Side-chain changes in a minibinder against an MTTase N-terminal domain

The target was the MTTase N-terminal domain of tRNA-2-methylthio-N(6)-dimethylallyladenosine synthase from Chloroflexus aurantiacus.

Target sequence: RRYYVWTVGCQMNISDSERLEAALQGVGYSPATRPEDASFIVLNSCSVRASAEERILGKLGELVRVKRQHPDTRIVLWGCMVGPNNRSIFADQLPMVDHFVSPSAVDEVVALAPNPIY

Starting binder sequence: GEEDRRRFEELRREFNRLMRQIARNADDPERLRELIREAQRVAKELGAITKRPGRFFILMASIRVHAALLPEPAGKRLVKVMREVVDAQ

A model of the two together, with the target as the first chain:
């Protein structure tokens, strides 16, 4: 039961990721250093600056391969990169993503983690 | 409004069609360039309707996902051609 949280964004995104990680550890998850070692993966990205764009694109490609190798791994895209007006096109194009969660909804993300212990 | 929602769905279907054609043509660079330019125009209009920054992000993300599902040489070629088309702007 390991998680992998990857964060791109402002100080708010970093803070939200810290809260998420603390909550996941509180329900029995341990951090993984590589996404292929996690059963629960969260990408926390709200704003896409040009300087960060290539990193995000590379990560998405990596996660496609992880999902193919580990189909039961749950992947969440958390943040405002995907809004209510464009969610359907993102869902079409990112089949490895199981859930899209609104910014700052930490409890909602924790609830998506498979088989929490406690 | 209603007209924007209808236009969005038209563009979404067209974008999805173009992505399938791009995946099928990974070994044909000239055809890929044509398809990616057309997808770029669709992505630009989608961005305008949704009022989201980074209007080419959905295109580049989509291509990276498709490339990751192809055999490595074809996937690398696809990403290379995408960068050539997008960077030529």
């Amino acid at each position: 039961r390991r998680y992998y949280v990857w964060t791109v964004g402002c100080q708010m995104n970093i803070s939200d990721s810290e809260r998420l990680e603390a909550a996941l550890q509180g329900v029995g998850y341990s951090p993984a250093t590589r996404p292929e070692d996690a059963s629960f993966i969260v990408l926390n990205s709200c704003s896409v600056r040009a300087s960060a764009e290539e990193r995000i694109l590379g990560k998405l490609g990596e996660l496609v391969r992880v999902k193919r190798q580990h189909p039961d791994t749950r992947i969440v895209l958390w943040g405002c990169m995907v809004g209510p007006n464009n969610r359907s096109i993102f869902a079409d194009q990112l089949p490895m993503v199981d859930h899209f969660v609104s910014p700052s909804a930490v409890d909602e993300v924790v609830a998506l983690a498979p088989n929490p212990i406690y | 409004g209603e007209e924007d929602r209808r236009r969005f769905e038209e563009l979404r279907r067209e974008f999805n069609r173009l992505m399938r054609q791009i995946a099928r043509n990974a070994d044909d660079p000239e055809r890929l360039r044509e398809l990616i330019r057309e997808a770029q125009r669709v992505a630009k209009e989608l961005g305008a309707i949704t009022k989201r920054p980074g209007r080419f992000f959905i295109l580049m993300a989509s291509i990276r996902v498709h490339a990751a599902l192809l055999p490595e040489p074809a996937g690398k070629r696809l990403v290379k051609v995408m960068r050539e088309v997008v960077d030529a702007q």

All structures and binding outcomes here were predicted by computation, and none was measured experimentally.

The first variant combined R12L and S62N, and its predicted binding was far worse than that of the start, which remained the working design. On binder helix 1, R12 had lain against target S88 and formed a salt bridge with D92, which leucine cannot do. On helix 3, S62 had hydrogen-bonded to target Q93. The variant could not be placed reliably on the target, so its own contacts were unknown.

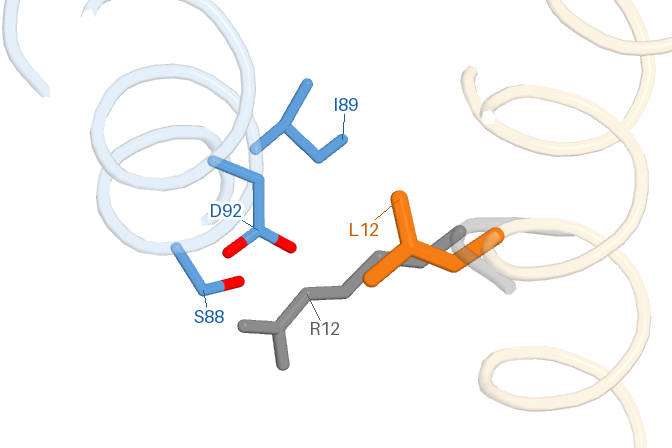
R12L beside target S88, I89 and D92, with the old side chain gray, the new one orange and target residues blue. Each close-up shows one of several predicted models, with close polar atoms joined by dashes; the text goes by what most predictions agree on, which may be fewer bonds.

Applied to the working design, F57V with A61G strongly disfavored predicted binding. Binder F57, on helix 3, had nestled among target E53, I56, L57, M81 and F90, while A61 grazed target L57 and L60. No dependable complex emerged, but shrinking both side chains plausibly left this largely hydrophobic patch underfilled.

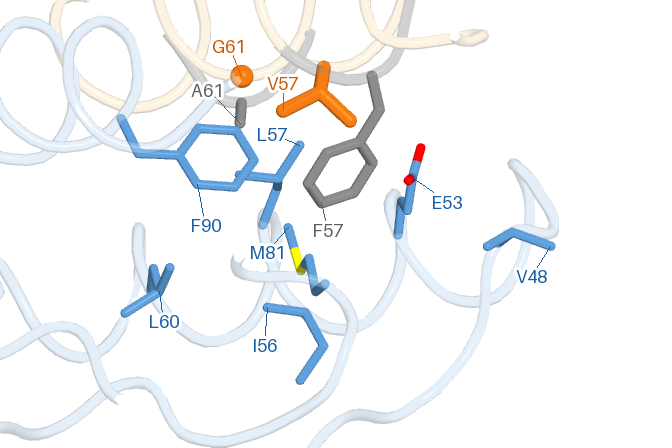
F57V and A61G with target I56, L57, L60, M81 and F90.

With N16D and F57V, binding was expected to be severely compromised. Binder N16, on helix 1, had hydrogen-bonded to target D92 and Q93, and aspartate would put a negative charge beside D92. The binding mode was uncertain, and any repulsion could not be separated from the loss of the F57 ring.

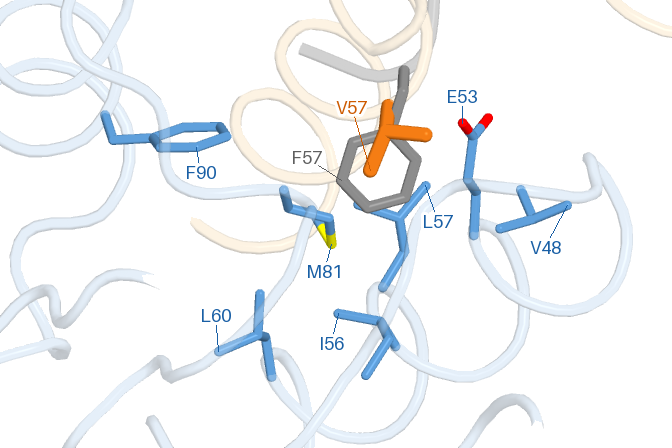
F57V with target V48, I56, L57, M81 and F90.

For the F8N and V65T variant, modelled binding was much weaker. Binder F8, on helix 1, had brushed target N85, S88 and I89, and V65, on helix 3, had rested on target V64, P95 and M96. Threonine is about valine's size, so its hydroxyl may have suited that nonpolar surface poorly, though there was no trustworthy placement to check this against.

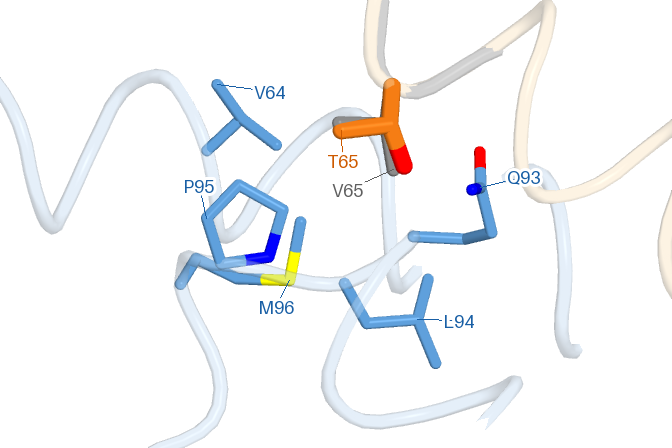
V65T with target V64, Q93, L94, P95 and M96.

After R12E and F57V, the binder was predicted to bind far more loosely. Its position on the target was unresolved. Glutamate would turn the attraction to target D92 into repulsion, and valine would reach less far toward target M81 and F90, so either change could have been responsible.

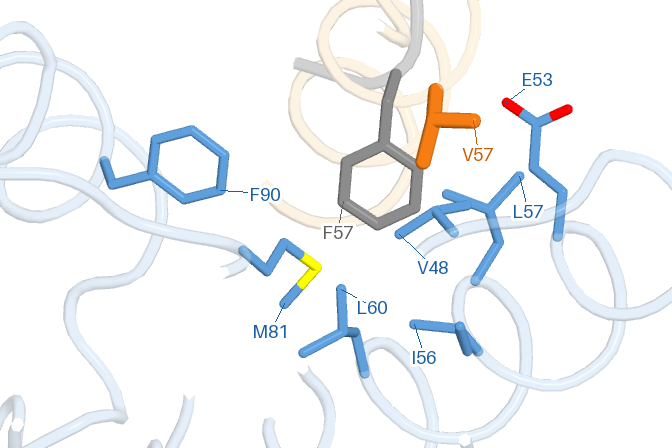
F57V near target I56, L57, M81 and F90, with the variant superimposed on the working design's pose.

F57V with A68I gave a much poorer predicted binder than the working design. Binder A68, on helix 3, had fitted against target G61, V64 and R65, where a branched side chain might crowd the target helix. With the F57 ring also gone and no convincing complex, this said little about isoleucine itself.

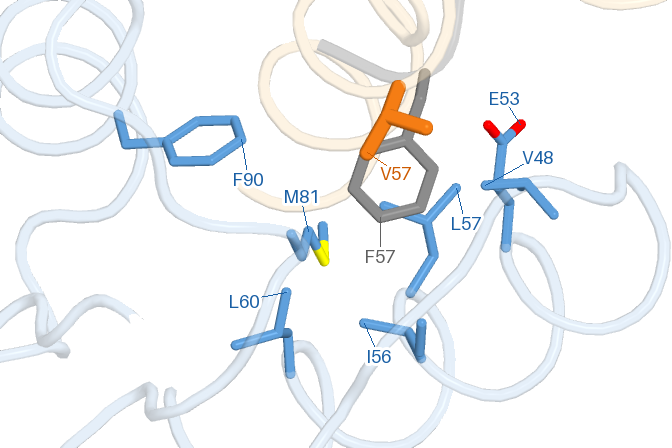
F57V amid target E53, I56, L57, M81 and F90.

Predicted binding worsened sharply with R12E and D27K. Binder D27 lay in a loop with no persistent target contact, whereas R12 had paired with target D92. The variant's docking was unclear, but charge reversal at position 12 seemed the likelier cause, this time with F57 intact.

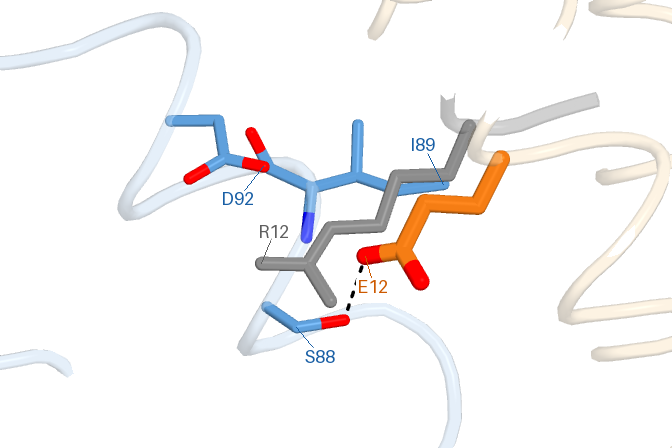
R12E with target S88, I89 and D92.

Together, F15W and A61E weighed heavily against computed binding. Binder F15, on helix 1, had leaned on target I89 and Q93, and tryptophan would need more room. Glutamate at 61 would bring a charge up to target L57 and L60, where shedding water would be costly. Without a reliable arrangement, both explanations remained inferences.

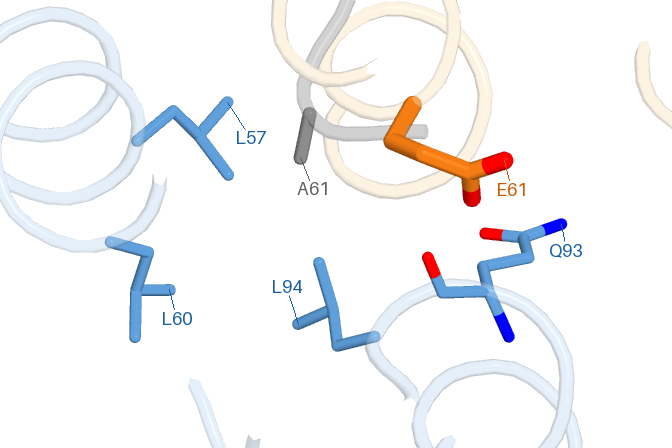
A61E with target L57, L60, Q93 and L94.

With F57W and A61F, binding was expected to suffer badly. These binder positions sat a helical turn apart, both touching target L57. Enlarging them together may have overfilled the hydrophobic patch, although the prediction offered no settled complex in which to see a clash.

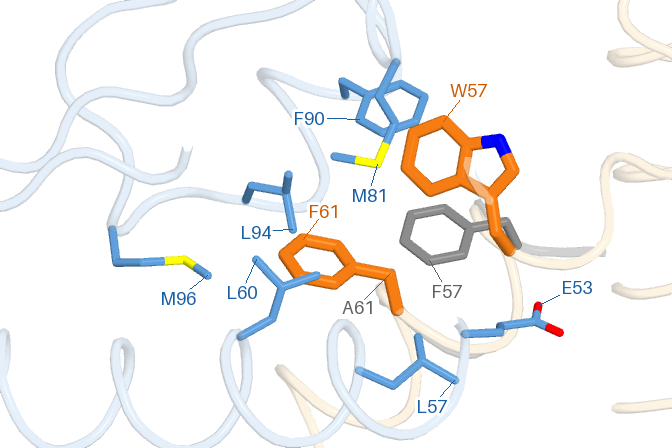
F57W and A61F near target L57, L60, M81 and F90, with the variant overlaid on the working design's pose.

The F57G and A61I variant was modelled to bind worse, though by less than the preceding variants. Glycine removed the ring that had covered target I56, L57, M81 and F90. Isoleucine at binder 61 might have restored some nonpolar contact nearby, but the placement was too uncertain to tell.

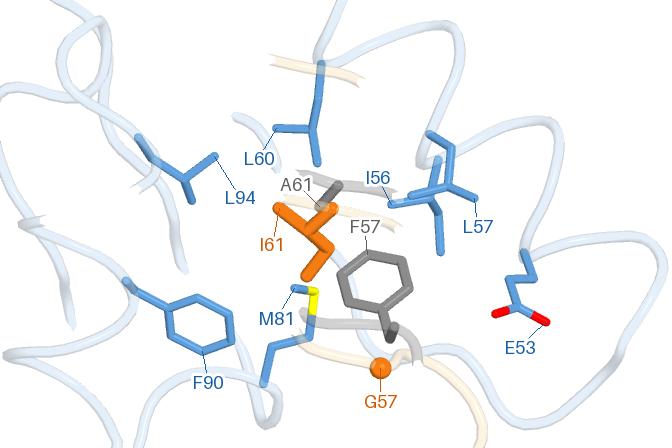
F57G and A61I with target I56, L57, L60, M81 and F90.

After R12Y and S62H, predicted binding was much looser. Tyrosine lacks the charge that had paired binder R12 with target D92, and histidine is considerably bulkier than the serine that had met target Q93. Either could have mattered, and no clear binding mode emerged. The start was still the working design.

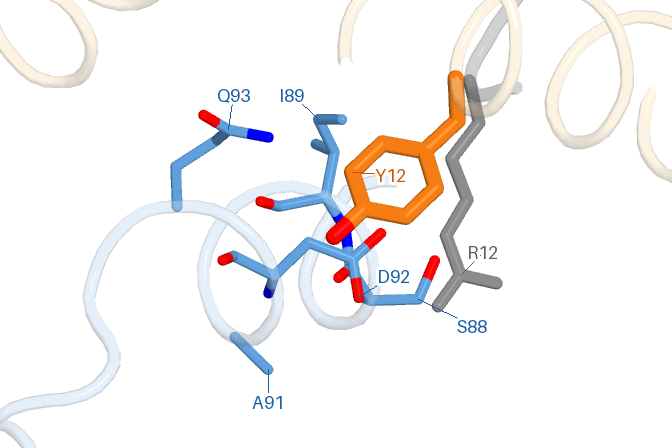
R12Y near target S88, I89, D92 and Q93, with the variant superimposed on the working design's pose.

R52E with S62G gave a better predicted binder, which became the working design. In a binder loop, R52 had only skimmed target C80, G83, P84 and N86, whereas E52 hydrogen-bonded to N86. G62 gave up serine's hydrogen bond to target Q93 and hardly reached that residue.

Elsewhere, binder R12 gained a hydrogen bond to target S88, and binder R55 hydrogen-bonded to the target C80 backbone and settled against M81. Binder F57 lost contact with target F90, and binder A68 with target G61. A better fit along the target loop may have outweighed the losses, but neither change was tested alone.

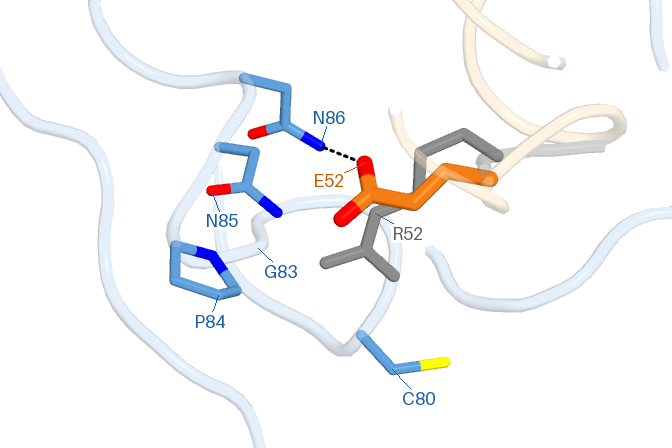
R52E with target C80, G83, P84, N85 and N86.

On this new background, F8M and R12G greatly worsened predicted binding and were not kept. Both original binder side chains had touched target I89, and R12 had also held target S88 and D92 through a hydrogen bond and a salt bridge. Glycine offers neither side-chain interaction and tends to destabilize helices, which may explain why the variant found no well-defined position.

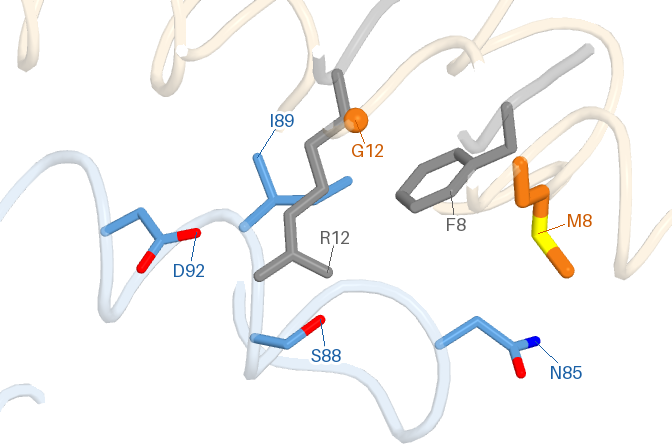
R12G and F8M with target N85, S88, I89 and D92.

Applied to the working design, A74L and Q89N strongly favored predicted binding, and both were carried forward. Neither binder position, 74 on helix 4 or 89 at the C-terminus, made lasting target contact before or after. Elsewhere, binder F57 regained target F90, binder I58 met target Q93, and binder M60 met target E53, while the recently acquired R12 hydrogen bond and R55 contacts disappeared. An indirect effect on the binder's helices was possible, but the contacts did not explain so large a gain.

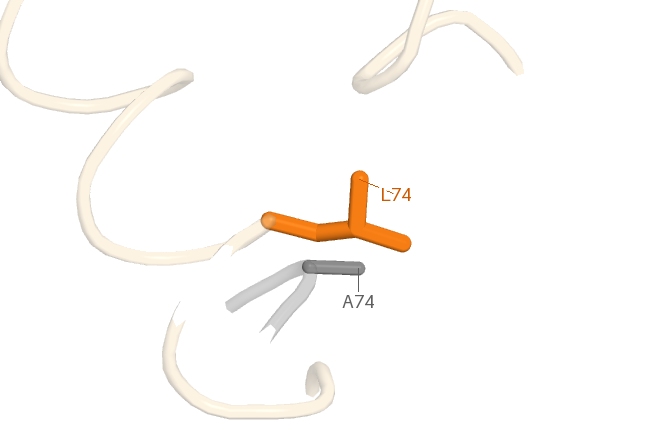
A74L, with no target residue near enough to be drawn.

With G62I and R64M, binding was expected to fall steeply, and the working design stood. On binder helix 3, M64 kept arginine's packing against target L57 but lost its salt bridge to E54. I62 pressed against target Q93, which glycine had scarcely reached. Binder M19 also met Q93, and binder E52 gained hydrogen bonds to target N85 and the N86 backbone. However, binder F15 and F57 came away from target Q93 and F90 respectively, and binder T50 lost its backbone hydrogen bond to target N85. The missing charge pair, or wedging by isoleucine, could have outweighed the added contacts.

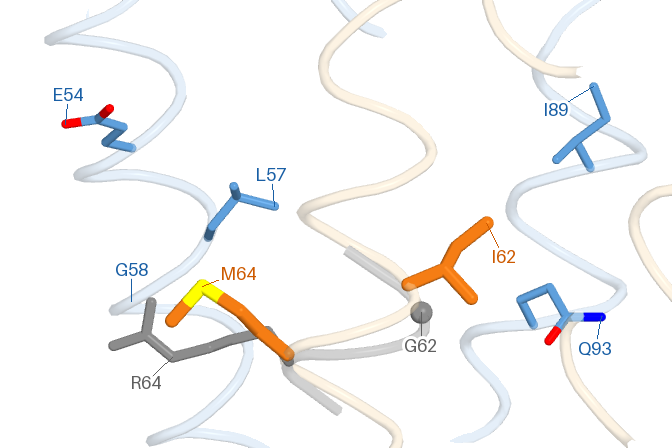
R64M and G62I with target E54, L57, G58, I89 and Q93.

F15N with F57P made a far poorer predicted binder than the working design. Binder F15 had rested on target Q93, and F57 on target V48, E53, I56, L57, M81 and F90. Both aromatic rings were removed, and proline may also have distorted helix 3. The variant had no credible docking geometry.

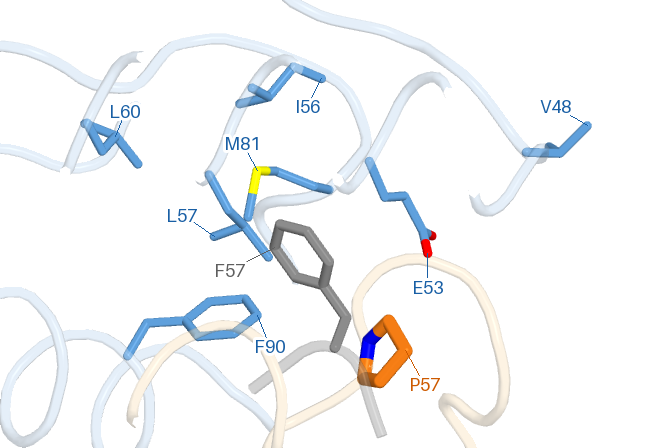
F57P with target V48, E53, I56, L57, M81 and F90.

The best design overall carried R52E, S62G, A74L and Q89N. It was predicted to bind far better than the start, with a confidently modelled interface.

Final binder sequence: GEEDRRRFEELRREFNRLMRQIARNADDPERLRELIREAQRVAKELGAITKEPGRFFILMAGIRVHAALLPEPLGKRLVKVMREVVDAN

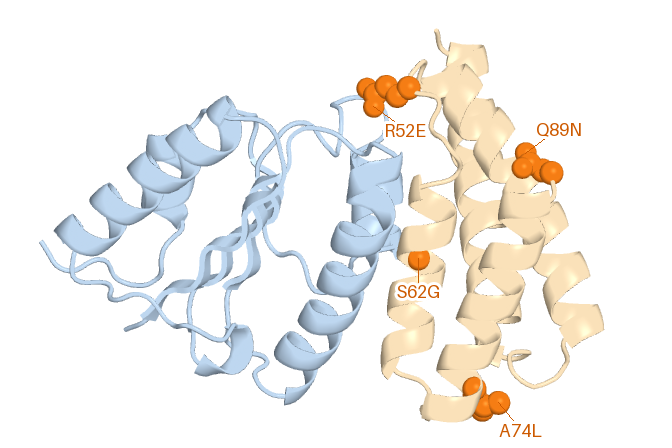
The whole final complex, with the target pale blue, the binder pale orange and side chains differing from the start as orange spheres.

Taken together, the predictions favored a hydrophobic face on binder helix 3, centered on phenylalanine at 57 against target I56, L57, M81 and F90. Binder I58, M60, V65, A68 and L69 extended that face, while F8 and L46 covered target I89 and binder F15 met target Q93. Around it, the favored design placed arginines at 12, 64 and 83 opposite target D92, E54 and E53. Binder N16 hydrogen-bonded to target D92 and Q93, and binder T50 and E52 lay along target N85 and N86. It also had small residues at 61 and 62, and the L74 and N89 pair away from the interface.

The predictions argued against replacing binder F57 or R12, since every variant that did so lost ground. More tentatively, they disfavored bulk at 62, charge at 61, polarity at 65 and loss of the positive charge at 64. Because every variant carried two changes, these preferences were inferred from patterns, and no single residue's contribution was isolated.